Q: The target is the bacterial flagellar protein FlbD: MIKVKRLNGKEFVVNSDLILYVEETPDTVITLTTGQKIVVAETVDEIIDKVVDFKSKPIMYIRKMEGKEV

The starting nanobody is: QVQLVESGGGLVQAGGSLRLSCAASRYSYSRQVMAWFRRAPGKEREFVAAINLNDGSTYYADSVKGRFTISRDHAKNTVSLQMNSLRPEDTAVYYCAIRVIIKTGRYMEIRDYWGQGTRVTVSA

The two are predicted to dock like this:
């Protein structure tokens, strides 16, 4: 989970496990694996730093394996 | 793209130790995180430990703190999990995973890769 800000400064939380890609066009747009797009105030570099930072408990680092059982 | 191979699993008695290794075919990315997960029989996969390959910071699940140590060997391009004071409840298939950040200018994407797992059995 990472804390991000809308352009008006309001904070919200994004599940970083759902982030597919991020691009500045010129505002920063996070595209989730669901296809949802979120505009945030952070730069791409700031998002990278938040995604790799463990200080806020990376509890949701878990991603689904392919759902096949042997 | 990235292939992960775990090794070091096996059968050990309670109180014993094992050292797992995870080798990546490619990890020259500057921003990447390596983690260990485990899946016990009949249970959901759970987080074990993680290491930020950029700054070396680590994080552990409460159930393994003080017993397990995650570390990296730059020379061999591997990440290891030293497991001490093993208990029967540590019995699981252990998976390594790597999260890589690929950045091009004002664009980035996140990719995750998983190993196939190595079995650890801790007998009473």
């Amino acid at each position: 989970m990472i804390k991000v800000k809308r352009l008006n400064g309001k904070e919200f939380v994004v599940n970083s496990d759902l982030i597919l890609y991020v691009e500045e066009t010129p505002d920063t747009v996070i595209t989730l694996t669901t296809g949802q797009k979120i505009v945030v105030a952070e730069t791409v570099d700031e998002i990278i730093d938040k995604v790799v930072d463990f200080k806020s408990k990376p509890i949701m680092y878990i991603r689904k394996m392919e759902g096949k059982e042997v | 793209q990235v292939q992960l191979v775990e090794s070091g699993g096996g059968l050990v008695q309670a109180g014993g130790s094992l050292r797992l290794s995870c080798a990546a075919s490619r990890y020259s990315y500057s921003r990447q995180v390596m983690a260990w997960f485990r899946r016990a029989p009949g249970k959901e996969r759970e987080f074990v430990a993680a290491i930020n390959l950029n700054d070396g910071s680590t994080y552990y699940a409460d159930s393994v703190k003080g017993r397990f140590t995650i570390s990296r060997d730059h020379a061999k391009n591997t990440v290891s999990l030293q497991m001490n004071s093993l208990r029967p409840e540590d019995t699981a298939v252990y998976y390594c995973a790597i999260r890589v950040i690929i950045k091009t200018g004002r664009y980035m994407e996140i990719r995750d890769y998983w190993g196939q797992g190595t079995r650890v059995t801790v007998s009473a």

A: All structures and shifts in binding discussed here are computed, and none has been checked by experiment.

Q: Numbering each chain sequentially, what does the binder change R99I do?

A: R99, in CDR3, forms a salt bridge with target D17 and rests against Y61, close to the like charge of R63. The candidate comes out far behind the starting template in the prediction. It has no reliable pose, but a short, branched side chain may be a poor substitute for arginine's reach and charge.

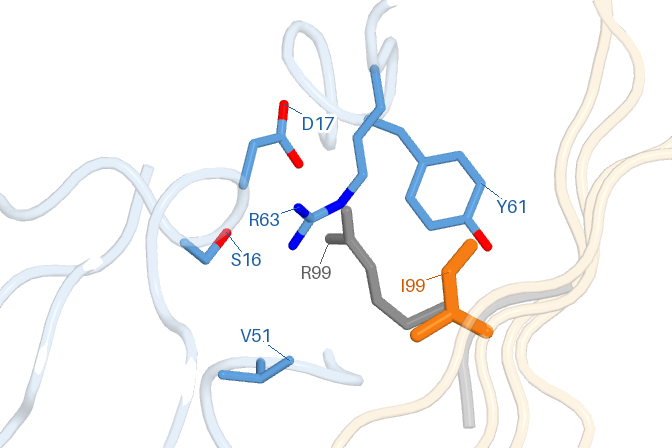
R99I near target D17, Y61 and R63, with the old side chain gray, the new one orange and target residues blue. Throughout, dashed lines are the polar contacts of just the one model drawn; the text goes by what most predictions agree on, which may be fewer bonds.

Q: What about K103N with R106N?

A: Both sit in CDR3. K103 pairs with target D45 and touches I48, while R106 holds target E24 through a salt bridge and a backbone hydrogen bond. Predicted binding is much weaker, and the model cannot place the binder with confidence. Removing positive charges opposite two acidic residues is a plausible cause, though neither change can be blamed individually.

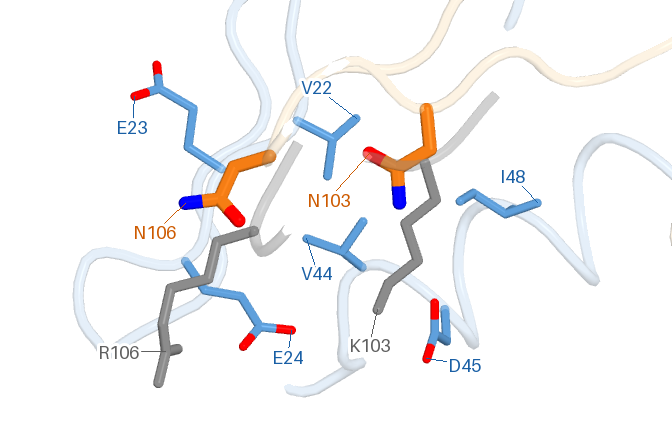
K103N and R106N with target E24, D45 and I48.

Q: How do V33Y and I98R fare together?

A: V33, in CDR1, touches target V52, F54 and Y61 and has a backbone hydrogen bond to Y61. Binder I98, in CDR3, only grazes that tyrosine. The candidate scores about level with the template, so neither change is kept. Y33 hydrogen bonds to the backbone of target F54, and R98 finds no lasting partner. Elsewhere, binder N54 and D55 gain contacts while Y59 loses one, so gains and losses may cancel.

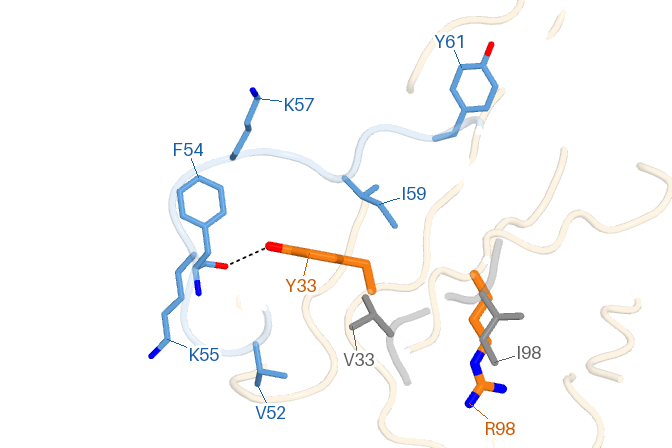
V33Y and I98R among target V52, F54, K55 and Y61.

Q: And Q32L?

A: Q32, in CDR1, has no consistent contact with the target. This candidate comes out ahead in the prediction and becomes the template. L32 settles against V51 and V52 on a target helix, which suggests that a nonpolar side chain covers these valines better than a polar amide does. The binder also shifts: its framework F37 and F47 reach target M65 and E66, while its R31 lets go of target I48 and D49.

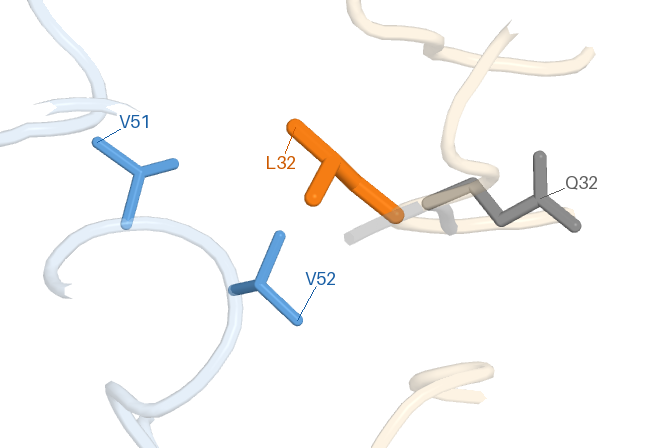
Q32L beside target V51 and V52.

Q: With L32 in place, what comes of R99F plus D112W?

A: In this template R99 lies against target Y61, near the positive K64, and D112, also in CDR3, touches target Y61 and M65. The candidate is far less likely to bind, by the model. No dependable pose emerges. Two added rings may crowd the space around target Y61, but two charges also disappear, and these effects cannot be separated.

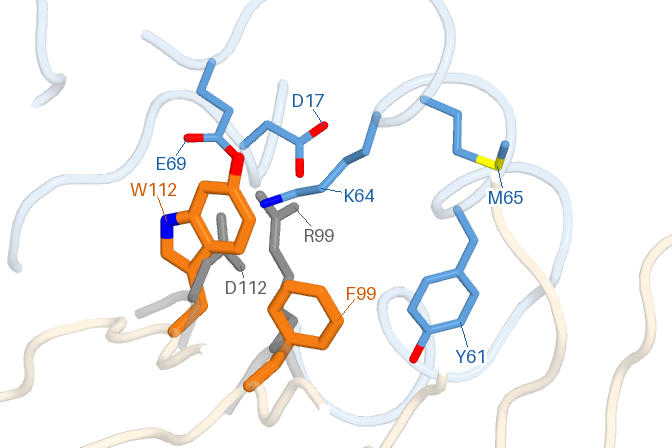
R99F and D112W near target Y61, K64 and M65.

Q: What does R99A do?

A: It trims away most of the arginine that leans on target Y61. The change is expected to hurt. A99 still touches that tyrosine, but binder D112 loses its contact there, and binder N54 parts from target V52. The long side chain may therefore help to position other parts of the interface.

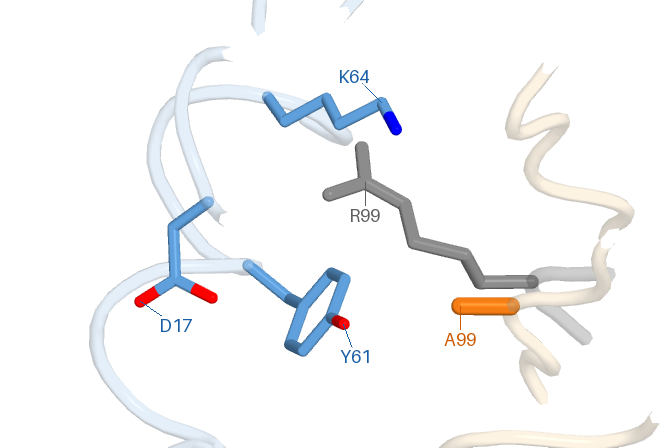
R99A with target D17, Y61 and K64.

Q: How about M108Y?

A: M108, in CDR3, makes a backbone hydrogen bond with target V22 and tucks its side chain among V22, V44 and I48. The candidate scores far below the template, with no trustworthy placement. This nonpolar spot between a target strand and helix probably accommodates flexible methionine more readily than a rigid ring bearing a hydroxyl.

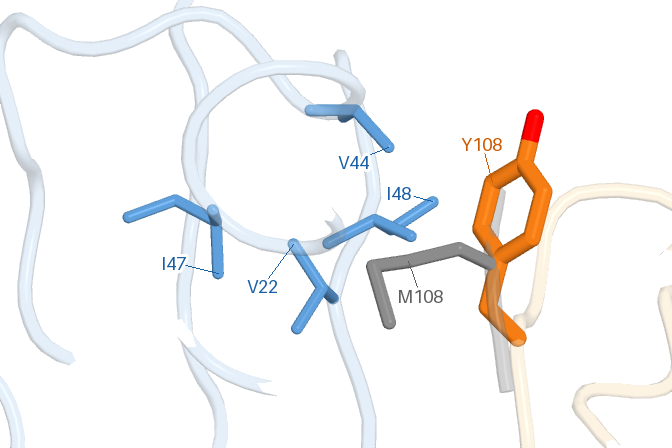
M108Y among target V22, V44, I47 and I48.

Q: What happens with K103L and Y107W?

A: K103 has its salt bridge to target D45 and its contact with I48. Binder Y107, further along CDR3, lies over Y21 and E23 on the target strand. Together the changes are expected to hurt badly, and the pose is left uncertain. Leucine cannot keep the salt bridge, and tryptophan may fit the strand less well. Either or both could be responsible.

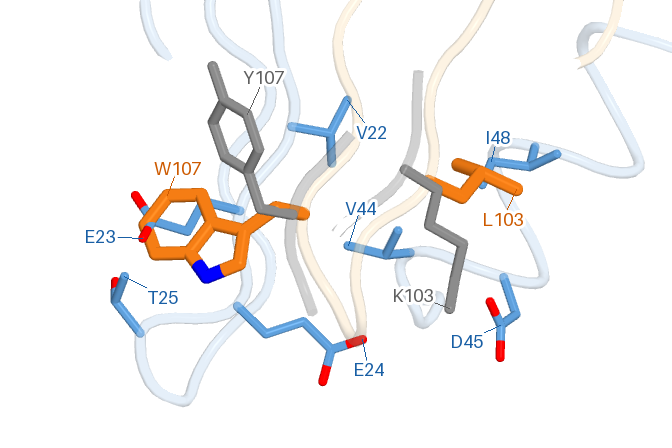
K103L and Y107W near target E23, D45 and I48.

Q: And V33A with R106K?

A: V33 now touches target P58 and Y61, and R106 still has its backbone bond and salt bridge to target E24. Predicted binding is stronger, so both changes join L32 in the template. K106 keeps the backbone bond and stays against E24, without the salt bridge. The binder repositions so that its A33, A35 and F37 all meet target I59, while giving up framework contacts with target M65 and E66. The smaller alanine may make room for I59, although neither change is seen alone.

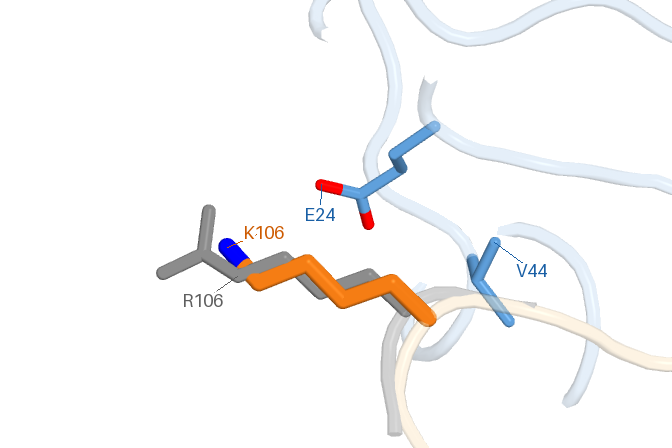
R106K beside target E24 and V44.

Q: On that template, what do N52I and I101V do?

A: N52, in CDR2, hydrogen bonds to the backbone of target S56, and I101, in CDR3, covers target I48 and V51. The pair falls far behind in the prediction. I52 touches target P58, V101 reaches only I48, and the binder moves so that its A33, A35 and F37 all leave target I59. The cost may come from the lost hydrogen bond, the shorter reach to the helix, or both.

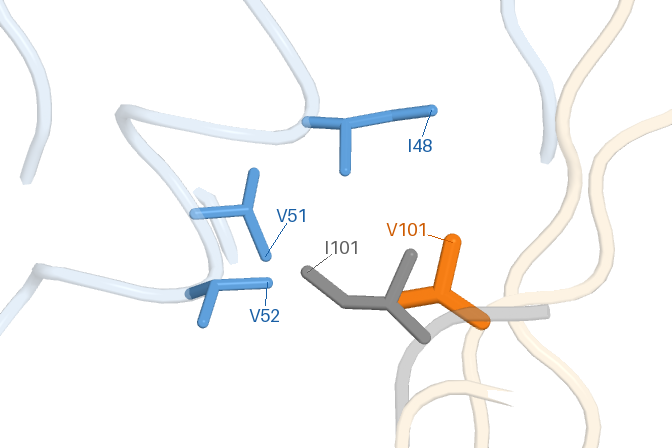
I101V with target I48, V51 and V52.

Q: What about D55S combined with R99Y?

A: D55, in CDR2, rests against target K55. Binder R99 now contacts target I59 and R63, despite sharing the latter's charge. By the model, this candidate is much less likely to bind. It yields no credible pose, so there are no new contacts to explain the result.

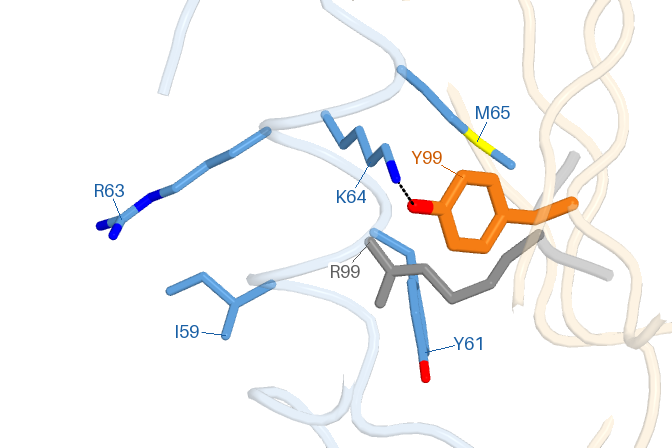
R99Y near target I59, Y61 and R63.

Q: And R99Y by itself?

A: This replaces the arginine lying against target I59 and R63 while keeping binder D55. It scores far below the template, so the tyrosine is enough for a large predicted loss. Y99 touches target Y61 and K64 and hydrogen bonds to K64, but the pose shifts and binder A33, A35 and F37 lose target I59. The new bond apparently cannot make up for that nonpolar cluster.

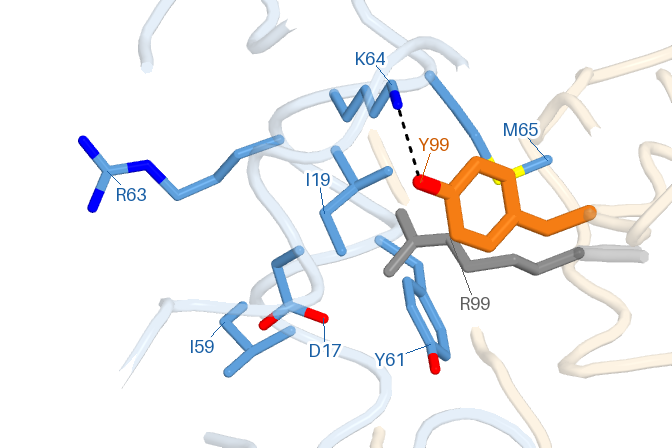
R99Y with target I59, Y61, R63 and K64.

Q: How does Y59V fare?

A: Binder Y59, in CDR2, sits against target P58. Predicted binding is weaker with valine. V59 touches target K57 and M60 instead, and binder I110 and D112 pick up contacts with target R63. Aromatic rings often stack well on proline, and losing that pairing may outweigh the additions.

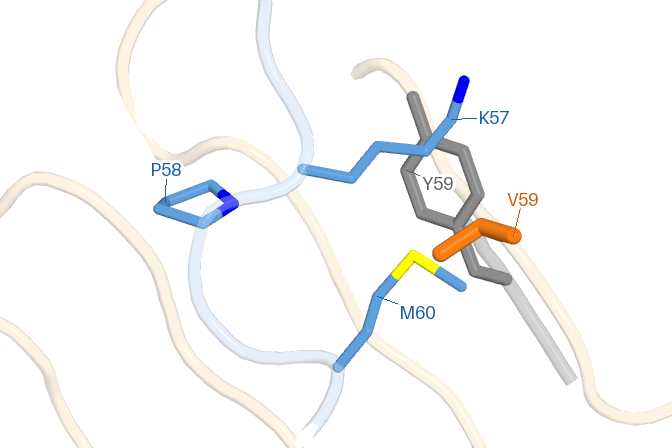
Y59V beside target K57, P58 and M60.

Q: What does M108T do?

A: M108 still fills the space among target V22, V44 and I48, with its backbone bonded to V22. The candidate comes out far behind in the prediction, and the model settles on no clear arrangement. Threonine is probably too short and polar here. Taken with the tyrosine result, this suggests a site that is selective about both shape and nonpolar character.

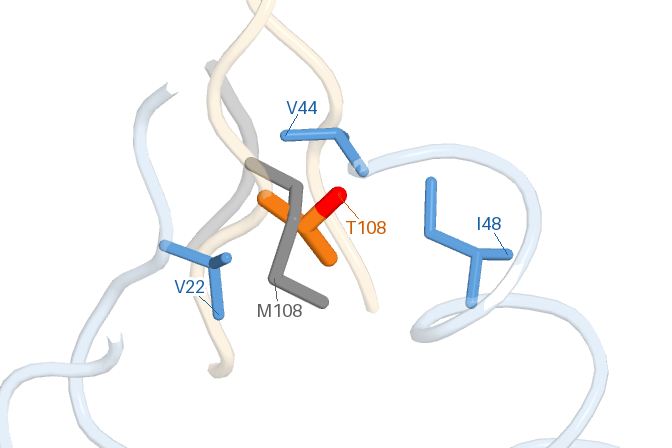
M108T among target V22, V44 and I48.

Q: What about R111N?

A: R111 is in CDR3 but makes no sustained contact with the target. Predicted binding is essentially unchanged, and the template keeps its arginine. N111 has no regular partner either, which likely explains why this charge matters so little.

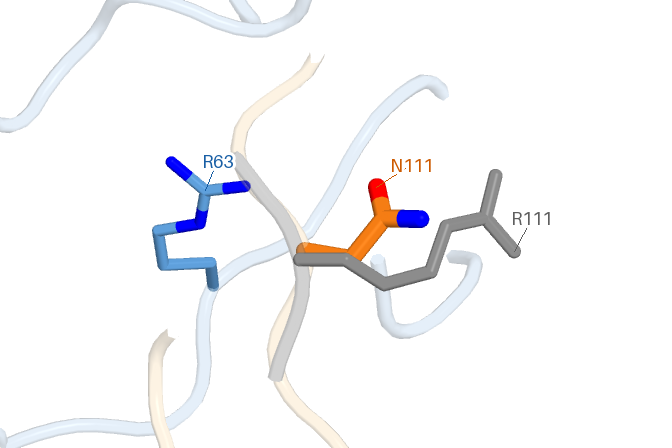
R111N with target R63.

Q: And L32I?

A: L32 spans target V51 and V52. The candidate comes out roughly even in the prediction, so leucine stays. I32 touches only V51, while binder Y59 gains a hydrogen bond to the backbone of target S56 and binder D112 a salt bridge with target R63. These may offset the reduced cover on the helix.

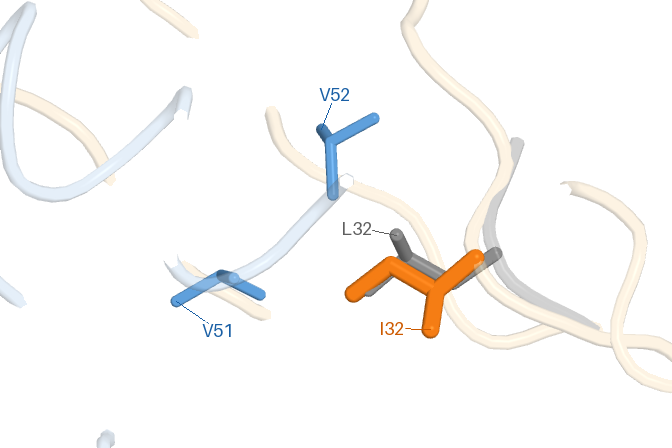
L32I beside target V51 and V52.

Q: Which design ranks highest overall?

A: The one carrying Q32L, V33A and R106K. It scores far above the starting nanobody, and its interface is predicted with moderate confidence. Its sequence is: QVQLVESGGGLVQAGGSLRLSCAASRYSYSRLAMAWFRRAPGKEREFVAAINLNDGSTYYADSVKGRFTISRDHAKNTVSLQMNSLRPEDTAVYYCAIRVIIKTGKYMEIRDYWGQGTRVTVSA

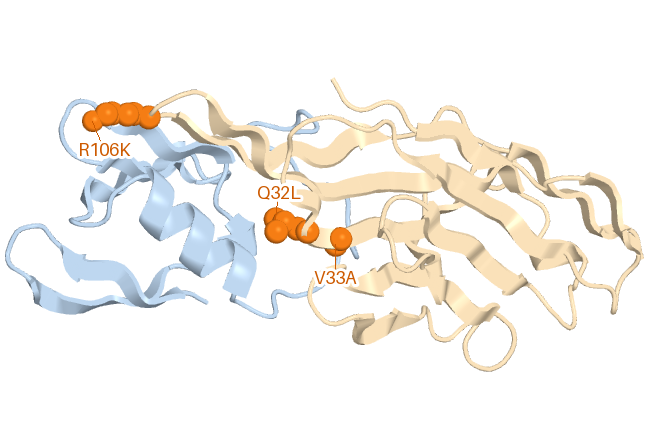
The whole complex, with the target pale blue, the binder pale orange and the side chains that differ from the start as orange spheres.

Q: What does this target want from a binder?

A: The predictions favor a CDR3 that runs along the target strand, with binder positions 106, 108 and 110 making backbone bonds to target E24, V22 and L20. Methionine is preferred at 108, and binder I101, I110 and a leucine or isoleucine at 32 cover the nonpolar face of the helix. The leading designs keep tyrosine at 107 and positive residues at 103 and 106, facing target D45 and E24, though the evidence for those three comes from paired changes.

At the target loop, the favored arrangement gathers small A33 and A35 and aromatic F37 of the binder around target I59. It also keeps binder N52 bonded to the loop backbone, Y59 against target P58, and a long, flexible arginine at 99.

The model disfavors isoleucine, alanine or tyrosine at binder position 99, tyrosine or threonine at 108, valine at 59, and removing both charges at 103 and 106. It also disfavors changes that pull the binder off target I59, even when they add contacts elsewhere.